Binder design review: Orc1-like AAA ATPase domain-containing protein from Actinomycetes

Target sequence: MGKSRLVQEFCDRSGVPYVVFQATRGRNAVAERADFAAALAQSPLSGADLVAGLQAADWNQALRSLAVAVPDDAPSTAVIDEVPWLVEQDGEFEGALQTVWDRHLSAKPVLLLLVGSDMSVMEALGPMAVRSSAGPRR

Starting minibinder sequence: KKIRVRIEIRKSKNKKKISLKKKIRTYKIFKKHIKLLIKLAENLESDEPEEFKIYALMGQLNIPYPIEIEL

In silico complex, binder last:
């Protein structure tokens, strides 16, 4: 309730192009990646049309398409809401996110918001390093 | 309070050559965004207890350490 309002109000007032992707608990990873690609293609990000119709084989490809959609020369916002459901659905999600952030997204003027209510999973993501995870299956 | 929000801010260690002027402008915008996030988080209301975490990762900014805020 409050989390969804926070995200929506923030994006509405931020003044920059944005994409919001909200994960669905219990959805399979192929369907989630399709939803992610649709969110990108329908977003006001300046490169959204470059990634329209992408069928990502894994989260590395899906997240790299976000990097393509984000311009080099102006700030953008990307929100991934309920990251714990993505981690639950695909054990490779966290590593893919770290890799794509390090190699592609961090070079872009993007504010990436990772949001979630499963505090143990969220704490295991800090500091955005899969290698610092303290017990992902617990 | 019925809502707890933890915001952790991460800046990139990006070595790409970007003009200082562009980095400063991007920083000012993202700083305003963090202030907006904090303000919205402080004003959240809910009839039920709720706790969530936000990692706010800032691309292009080469500033060395995370900043953690608990509300």
């Amino acid at each position: 309730m409050g989390k969804s309002r926070l995200v929506q109000e923030f994006c509405d007032r931020s003044g920059v192009p944005y994409v919001v992707f909200q994960a669905t608990r219990g959805r399979n990873a192929v369907a989630e990646r399709a939803d992610f690609a649709a969110a990108l293609a329908q977003s006001p990000l300046s490169g959204a049309d470059l990634v329209a119709g992408l069928q990502a084989a894994d989260w590395n490809q899906a997240l790299r398409s976000l990097a393509v959609a984000v311009p080099d020369d102006a700030p953008s916002t990307a929100v991934i809401d309920e990251v714990p459901w993505l981690v639950e659905q695909d054990g490779e999600f966290e590593g893919a996110l770290q890799t794509v952030w390090d190699r592609h997204l961090s070079a872009k003027p993007v504010l990436l918001l990772l949001v979630g209510s499963d505090m143990s999973v969220m704490e295991a993501l800090g500091p955005m390093a899969v290698r610092s995870s303290a017990g992902p299956r617990r | 309070k019925k809502i707890r929000v933890r915001i952790e801010i991460r800046k990139s260690k990006n070595k790409k050559k970007i003009s200082l002027k562009k980095k400063i402008r991007t920083y000012k915008i993202f700083k305003k965004h963090i202030k907006l996030l904090i303000k919205l988080a402080e004003n959240l209301e809910s009839d039920e207890p709720e706790e969530f975490k936000i990692y706010a990762l800032m691309g292009q900014l080469n500033i060395p350490y995370p900043i953690e805020i608990e509300l």

The structures and binding effects described here are computed, not measured.

Trial 1. Binder histidine 33 goes to lysine, leucine 36 to phenylalanine and lysine 53 to serine. Predicted affinity falls below that of the starting design, which is retained. On the binder's helix, Lys33 keeps most of histidine's contacts but stops packing against target Ser14, while Phe36 still meets target Phe10 and Arg13. On the second strand, Ser53 gives up a salt bridge to target Glu123. Either loss could contribute.

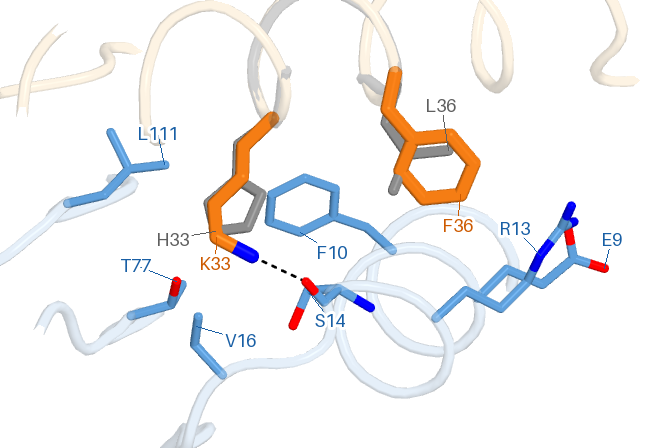
Histidine 33 to lysine and leucine 36 to phenylalanine near target Phe10, Arg13 and Ser14, with old side chains gray, new ones orange and target residues blue. Only one of the repeated predictions is pictured each time, with dashes for its possible hydrogen bonds; the description keeps to bonds found in a majority of the models.

Trial 2. Binder glutamate 8 goes to serine, leucine 40 to isoleucine and lysine 53 to isoleucine. These replacements seem to leave predicted affinity higher, and all are carried forward. Position 8 has no steady contact either way, and Ile40 keeps target Leu6, Glu9 and Phe10. Ile53 loses the salt bridge but still lies against target Met119 and Met122. A branched, nonpolar side chain plausibly suits both those methionines and its own strand, though its contribution is not isolated.

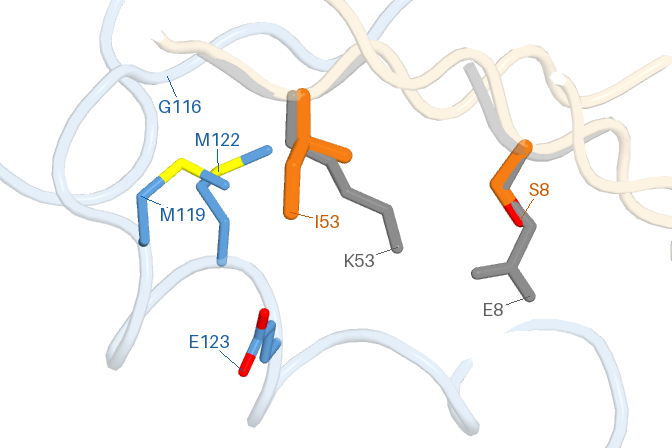
Lysine 53 to isoleucine and glutamate 8 to serine, with target Met119, Met122 and Glu123.

Trial 3. Binder isoleucine 29 goes to threonine and asparagine 43 to aspartate. The prediction is a setback, so neither is kept. Both lie on the helix, where Thr29 still touches target Pro75 and position 43 remains without a steady partner. Binder Tyr55 stops packing on target Leu114, but the edited residues' own contacts do not explain the decline.

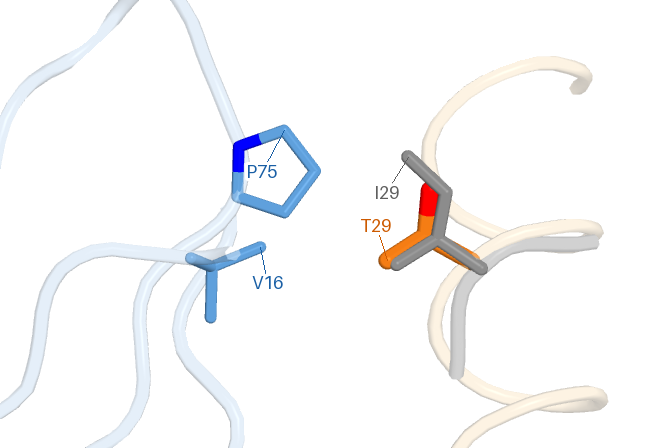
Isoleucine 29 to threonine, with target Val16 and Pro75.

Trial 4. Binder isoleucine 29 goes to tryptophan, leucine 37 to glutamine and isoleucine 53 to phenylalanine. Together they sharply reduce modelled binding and are dropped. Trp29 reaches target Val16 and Leu111, and Phe53 reaches target Glu123, but neighbouring binder Phe30 loses target Pro75, Pro109 and Val110. The tryptophan may be crowding it out. Gln37 also puts a polar group beside target Phe10 and loses Leu113.

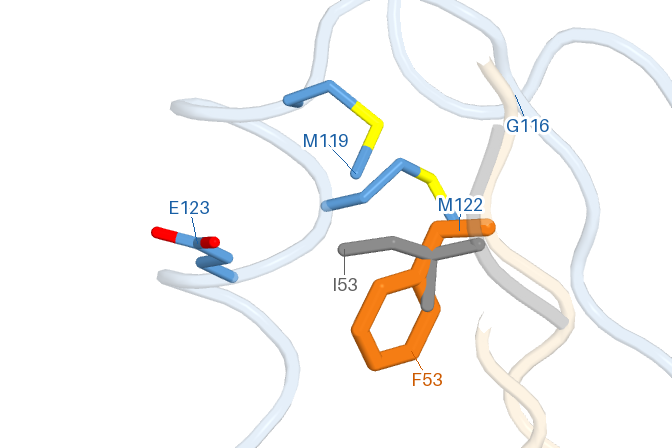
Isoleucine 53 to phenylalanine, with target Met119, Met122 and Glu123.

Trial 5. When binder leucine 36 goes to glutamate, isoleucine 40 to tyrosine and glutamate 51 to tryptophan, predicted affinity falls steeply, and the best design so far stands. Both helix positions lose target Phe10, and Glu36 only grazes target Arg13. Trp51, on the second strand, meets target Met119 as glutamate did. Removing nonpolar cover from the Phe10 ring is a likely cost.

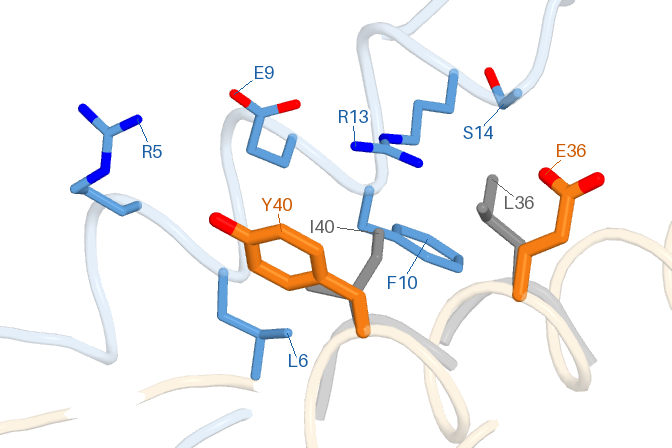
Isoleucine 40 to tyrosine and leucine 36 to glutamate, with target Leu6, Phe10 and Arg13.

Trial 6. With binder arginine 6 changed to valine and lysine 16 to glutamine, the variant is predicted to bind worse and is set aside. Val6, on the first strand, cannot form arginine's salt bridge to target Glu123, although binder Arg4 takes over that pairing. In the loop, Gln16 loses lysine's contact with target Ala107, and binder Ser12 loses a hydrogen bond to the backbone of target Ser106. A looser loop may therefore be part of the explanation.

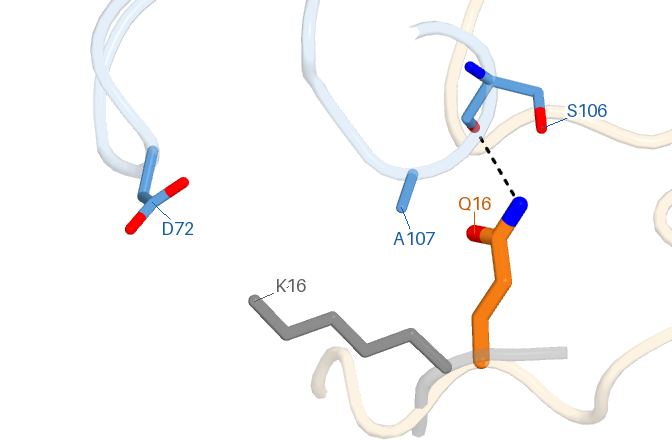
Lysine 16 to glutamine, with target Asp72, Ser106 and Ala107.

Trial 7. Binder histidine 33 goes to asparagine, phenylalanine 52 to glutamine and isoleucine 53 back to lysine. Predicted affinity drops sharply, and nothing is kept. The variant cannot be placed reliably on the target, so its contacts are unknown. Previously, His33 lay against target Phe10, Ser14, Val16 and Leu111, and Phe52 against target Lys3, Leu6 and Ser117. Losing both rings may weaken the helix and strand contacts at once.

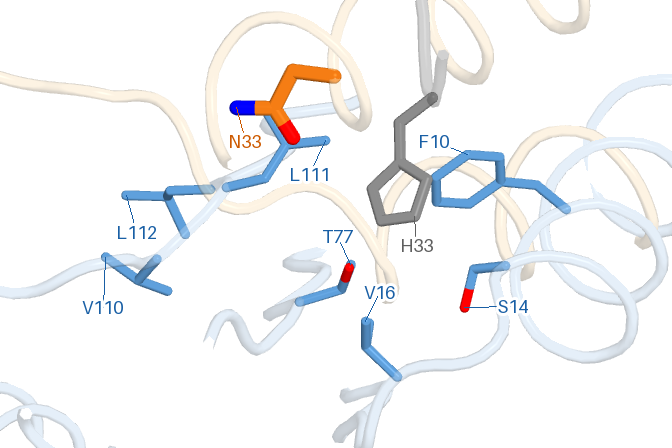
Histidine 33 to asparagine, laid onto the earlier design's pose, with target Phe10, Ser14, Val16 and Leu111.

Trial 8. Binder arginine 10 goes to tyrosine, leucine 36 to valine and glutamate 51 to proline. This appears to leave predicted affinity much lower, and the set is discarded. Tyr10 keeps the loop's contact with target Ala129, but the shorter Val36 no longer reaches target Phe10. Pro51 only brushes target Ser117 and Met119. Proline's constrained backbone may distort the strand, which would fit adjacent binder Glu50 losing its hydrogen bond to the backbone of target Lys3.

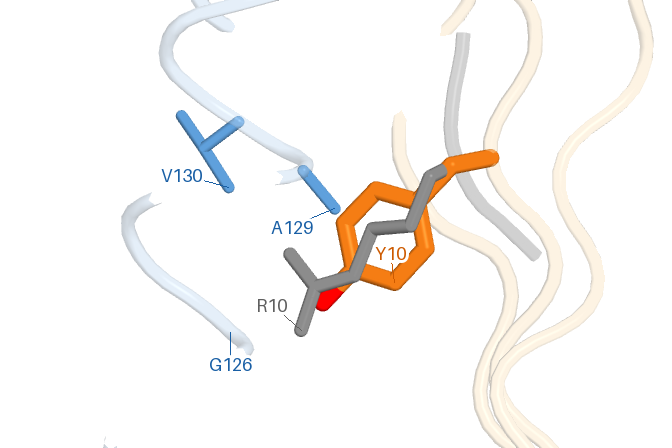
Arginine 10 to tyrosine, with target Gly126, Ala129 and Val130.

Trial 9. Binder histidine 33 goes to asparagine, isoleucine 40 back to leucine and isoleucine 53 to leucine. The computed result is a step down, so the best design so far is unchanged. Both leucines keep the partners the isoleucines had. Asn33 preserves the hydrogen bond to the backbone of target Ser14 but loses target Val16 and Leu111, suggesting that histidine's packing matters alongside its hydrogen bonding.

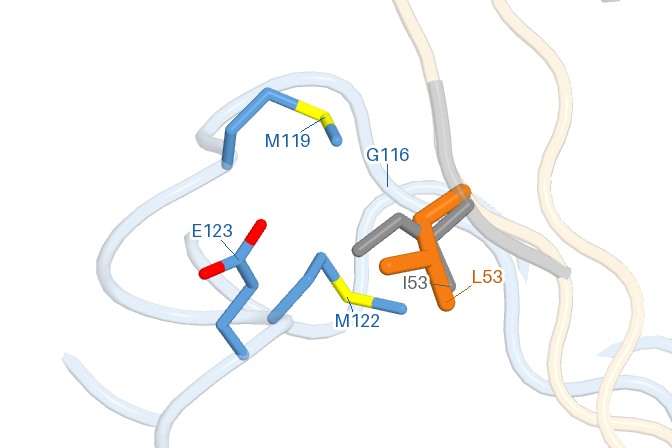
Isoleucine 53 to leucine, with target Gly116, Met119 and Met122.

Trial 10. Binder asparagine 14 goes to lysine, histidine 33 to aspartate and phenylalanine 52 to tyrosine. These replacements greatly reduce expected binding and are not kept. No dependable binding arrangement emerges, so the fate of the loop contact between position 14 and target Ser106 is unknown. Aspartate would bring a charge into His33's largely nonpolar surroundings, and tyrosine would add a hydroxyl near target Leu6. Either could be costly.

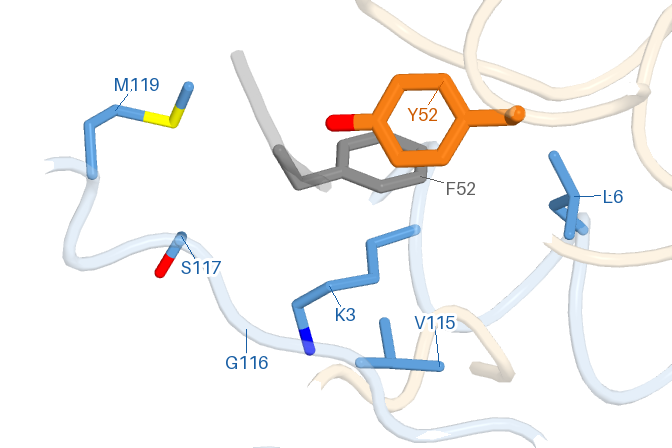
Phenylalanine 52 to tyrosine, laid onto the earlier design's pose, with target Lys3, Leu6 and Ser117.

Trial 11. When binder leucine 44 goes to isoleucine and proline 64 to valine, predicted affinity rises, and both join the best design so far. Ile44, in the loop after the helix, keeps target Gly2, Arg5 and Leu6. Val64 reaches target Ala129, where proline had no steady contact, and may suit the third strand better. Elsewhere, binder Arg10 gains a salt bridge to target Asp102 while binder Arg6 loses its own to Glu123, so the gain has several possible sources.

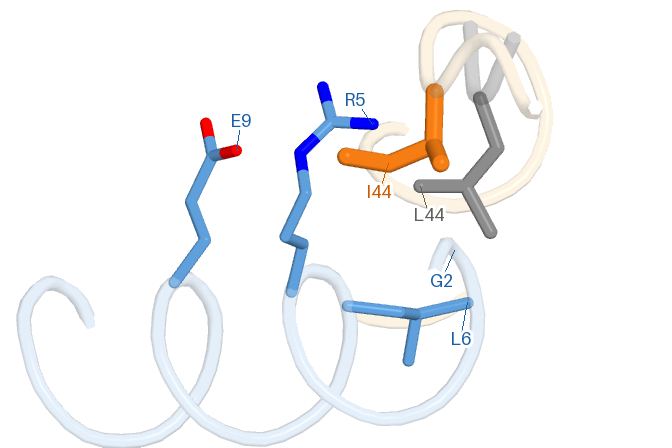
Leucine 44 to isoleucine, with target Gly2, Arg5 and Leu6.

Trial 12. With binder asparagine 14 changed to leucine, isoleucine 29 to threonine and proline 66 to threonine, the variant is predicted to bind better, and all are carried forward. Asn14 touched target Ala107, whereas Leu14 also covers Ser106, plausibly seating the loop more snugly. Thr29 keeps target Pro75, and position 66 on the third strand has no steady contact before or after. Thr29 also appeared in trial 3, so it seems tolerable without being demonstrably helpful.

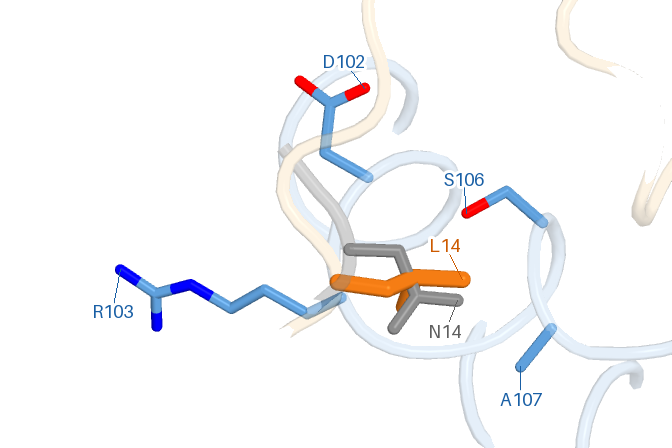
Asparagine 14 to leucine, with target Ser106 and Ala107.

Trial 13. Binder serine 8 goes to leucine and leucine 36 to methionine. Predicted affinity stays about the same, and neither is adopted. Leu8 rests against target Val130, which serine only skimmed. Met36 keeps target Phe10 and Arg13 and adds Ser14, while binder His33 loses target Leu111. A flexible, nonpolar side chain seems acceptable at 36.

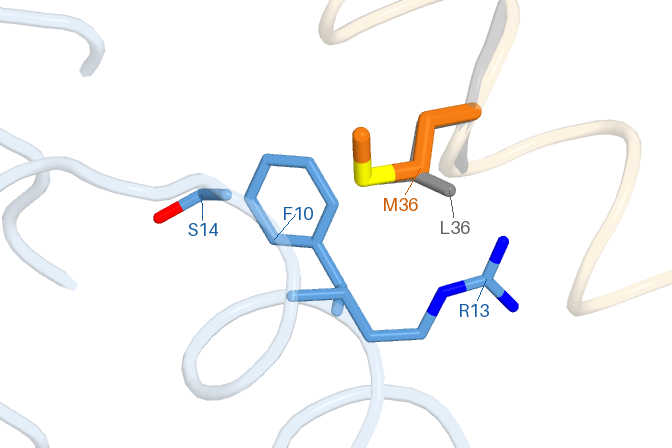
Leucine 36 to methionine, with target Phe10, Arg13 and Ser14.

Trial 14. Binder phenylalanine 30 goes to glutamate, leucine 36 to glutamate and glutamine 60 to phenylalanine. This would seem to leave modelled affinity far lower, and all are dropped. Glu30 retains target Leu111 but loses Pro75, Pro109 and Val110. Glu36 forms a salt bridge with target Arg13 but abandons Phe10. In the loop, Phe60 packs on target Ala107 but loses glutamine's hydrogen bond to its backbone. The new salt bridge apparently cannot offset these losses.

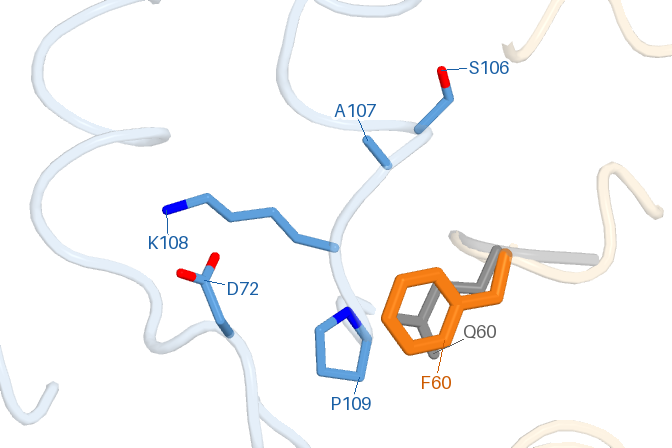
Glutamine 60 to phenylalanine, with target Ser106, Ala107, Lys108 and Pro109.

Trial 15. Binder glutamate 51 goes to leucine and leucine 71 to methionine. The predicted effect is roughly neutral, so the best design so far stays. Leu51 touches target Met119 just as glutamate did, and Met71, at the end of the third strand, keeps target Gly2. Position 51 does not seem to need its charge.

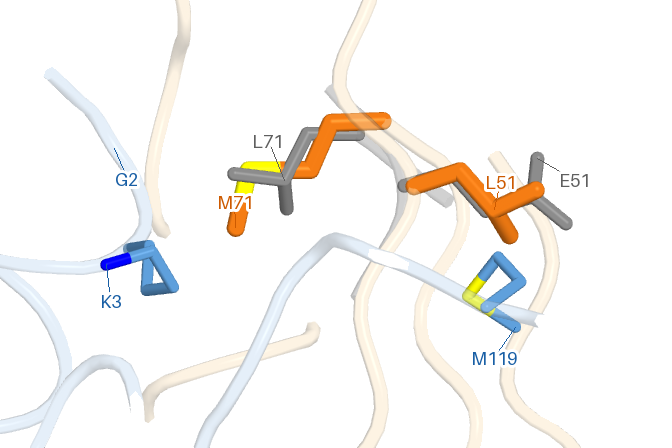
Glutamate 51 to leucine and leucine 71 to methionine, with target Gly2, Lys3 and Met119.

Trial 16. Binder isoleucine 54 goes to valine and alanine 56 to leucine. They leave computed binding much as it was and are not kept. On the second strand, Val54 retains target Leu113 and Val115, while Leu56 packs on target Leu111 and Leu113, which alanine scarcely reached. The larger side chain may offset the smaller one, or neither may matter much.

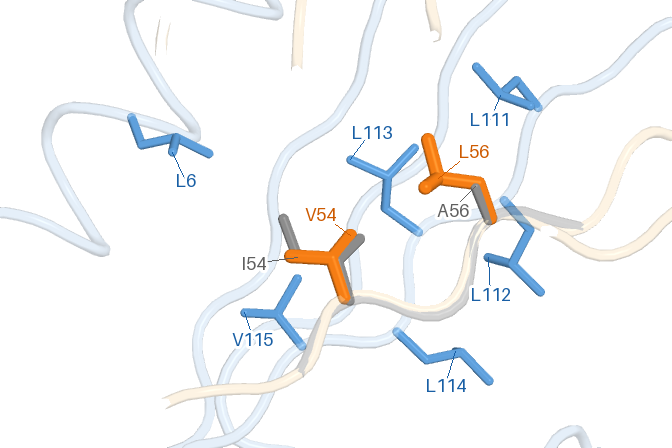
Isoleucine 54 to valine and alanine 56 to leucine, with target Leu111, Leu113 and Val115.

The best design overall comes from trial 12 and includes the replacements from trials 2 and 11. It is predicted to bind far better than the start, with a confidently modelled interface.

Final sequence: KKIRVRISIRKSKLKKKISLKKKIRTYKTFKKHIKLLIKIAENIESDEPEEFIIYALMGQLNIVYTIEIEL

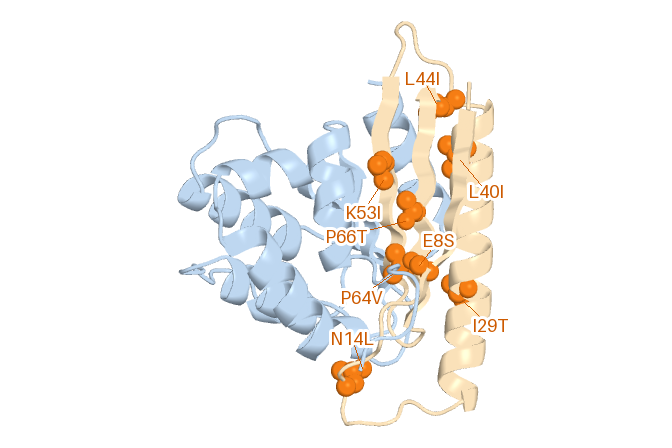
The final complex, with the target pale blue, the binder pale orange and side chains that differ from the start as orange spheres.

The predictions favor a binder that pairs a strand with the target's sheet and lays a helix over the adjoining nonpolar surface. Binder Ile53, Tyr55, Leu57 and Gly59 make backbone hydrogen bonds to target Gly116, Leu114, Leu112 and Val110, respectively. Along that strand, the favored side chains are phenylalanine at 52, isoleucine at 53 against the target's methionines, and a branched nonpolar residue at 54. On the helix, they are phenylalanine at 30, histidine at 33 for both packing and hydrogen bonding, and aliphatic residues around target Phe10: leucine or methionine at 36, leucine at 37 and isoleucine at 40. In the binder's loops, Arg10 and Lys13 pair with target Asp102, while Leu14 and Gln60 hold the region around target Ser106 and Ala107.

The predictions disfavor acidic residues at binder positions 30, 33 and 36, polar substitutes for Phe52, tryptophan at 29 and proline at 51. Because every trial combines replacements, these preferences are inferred from patterns and are not established for any single position.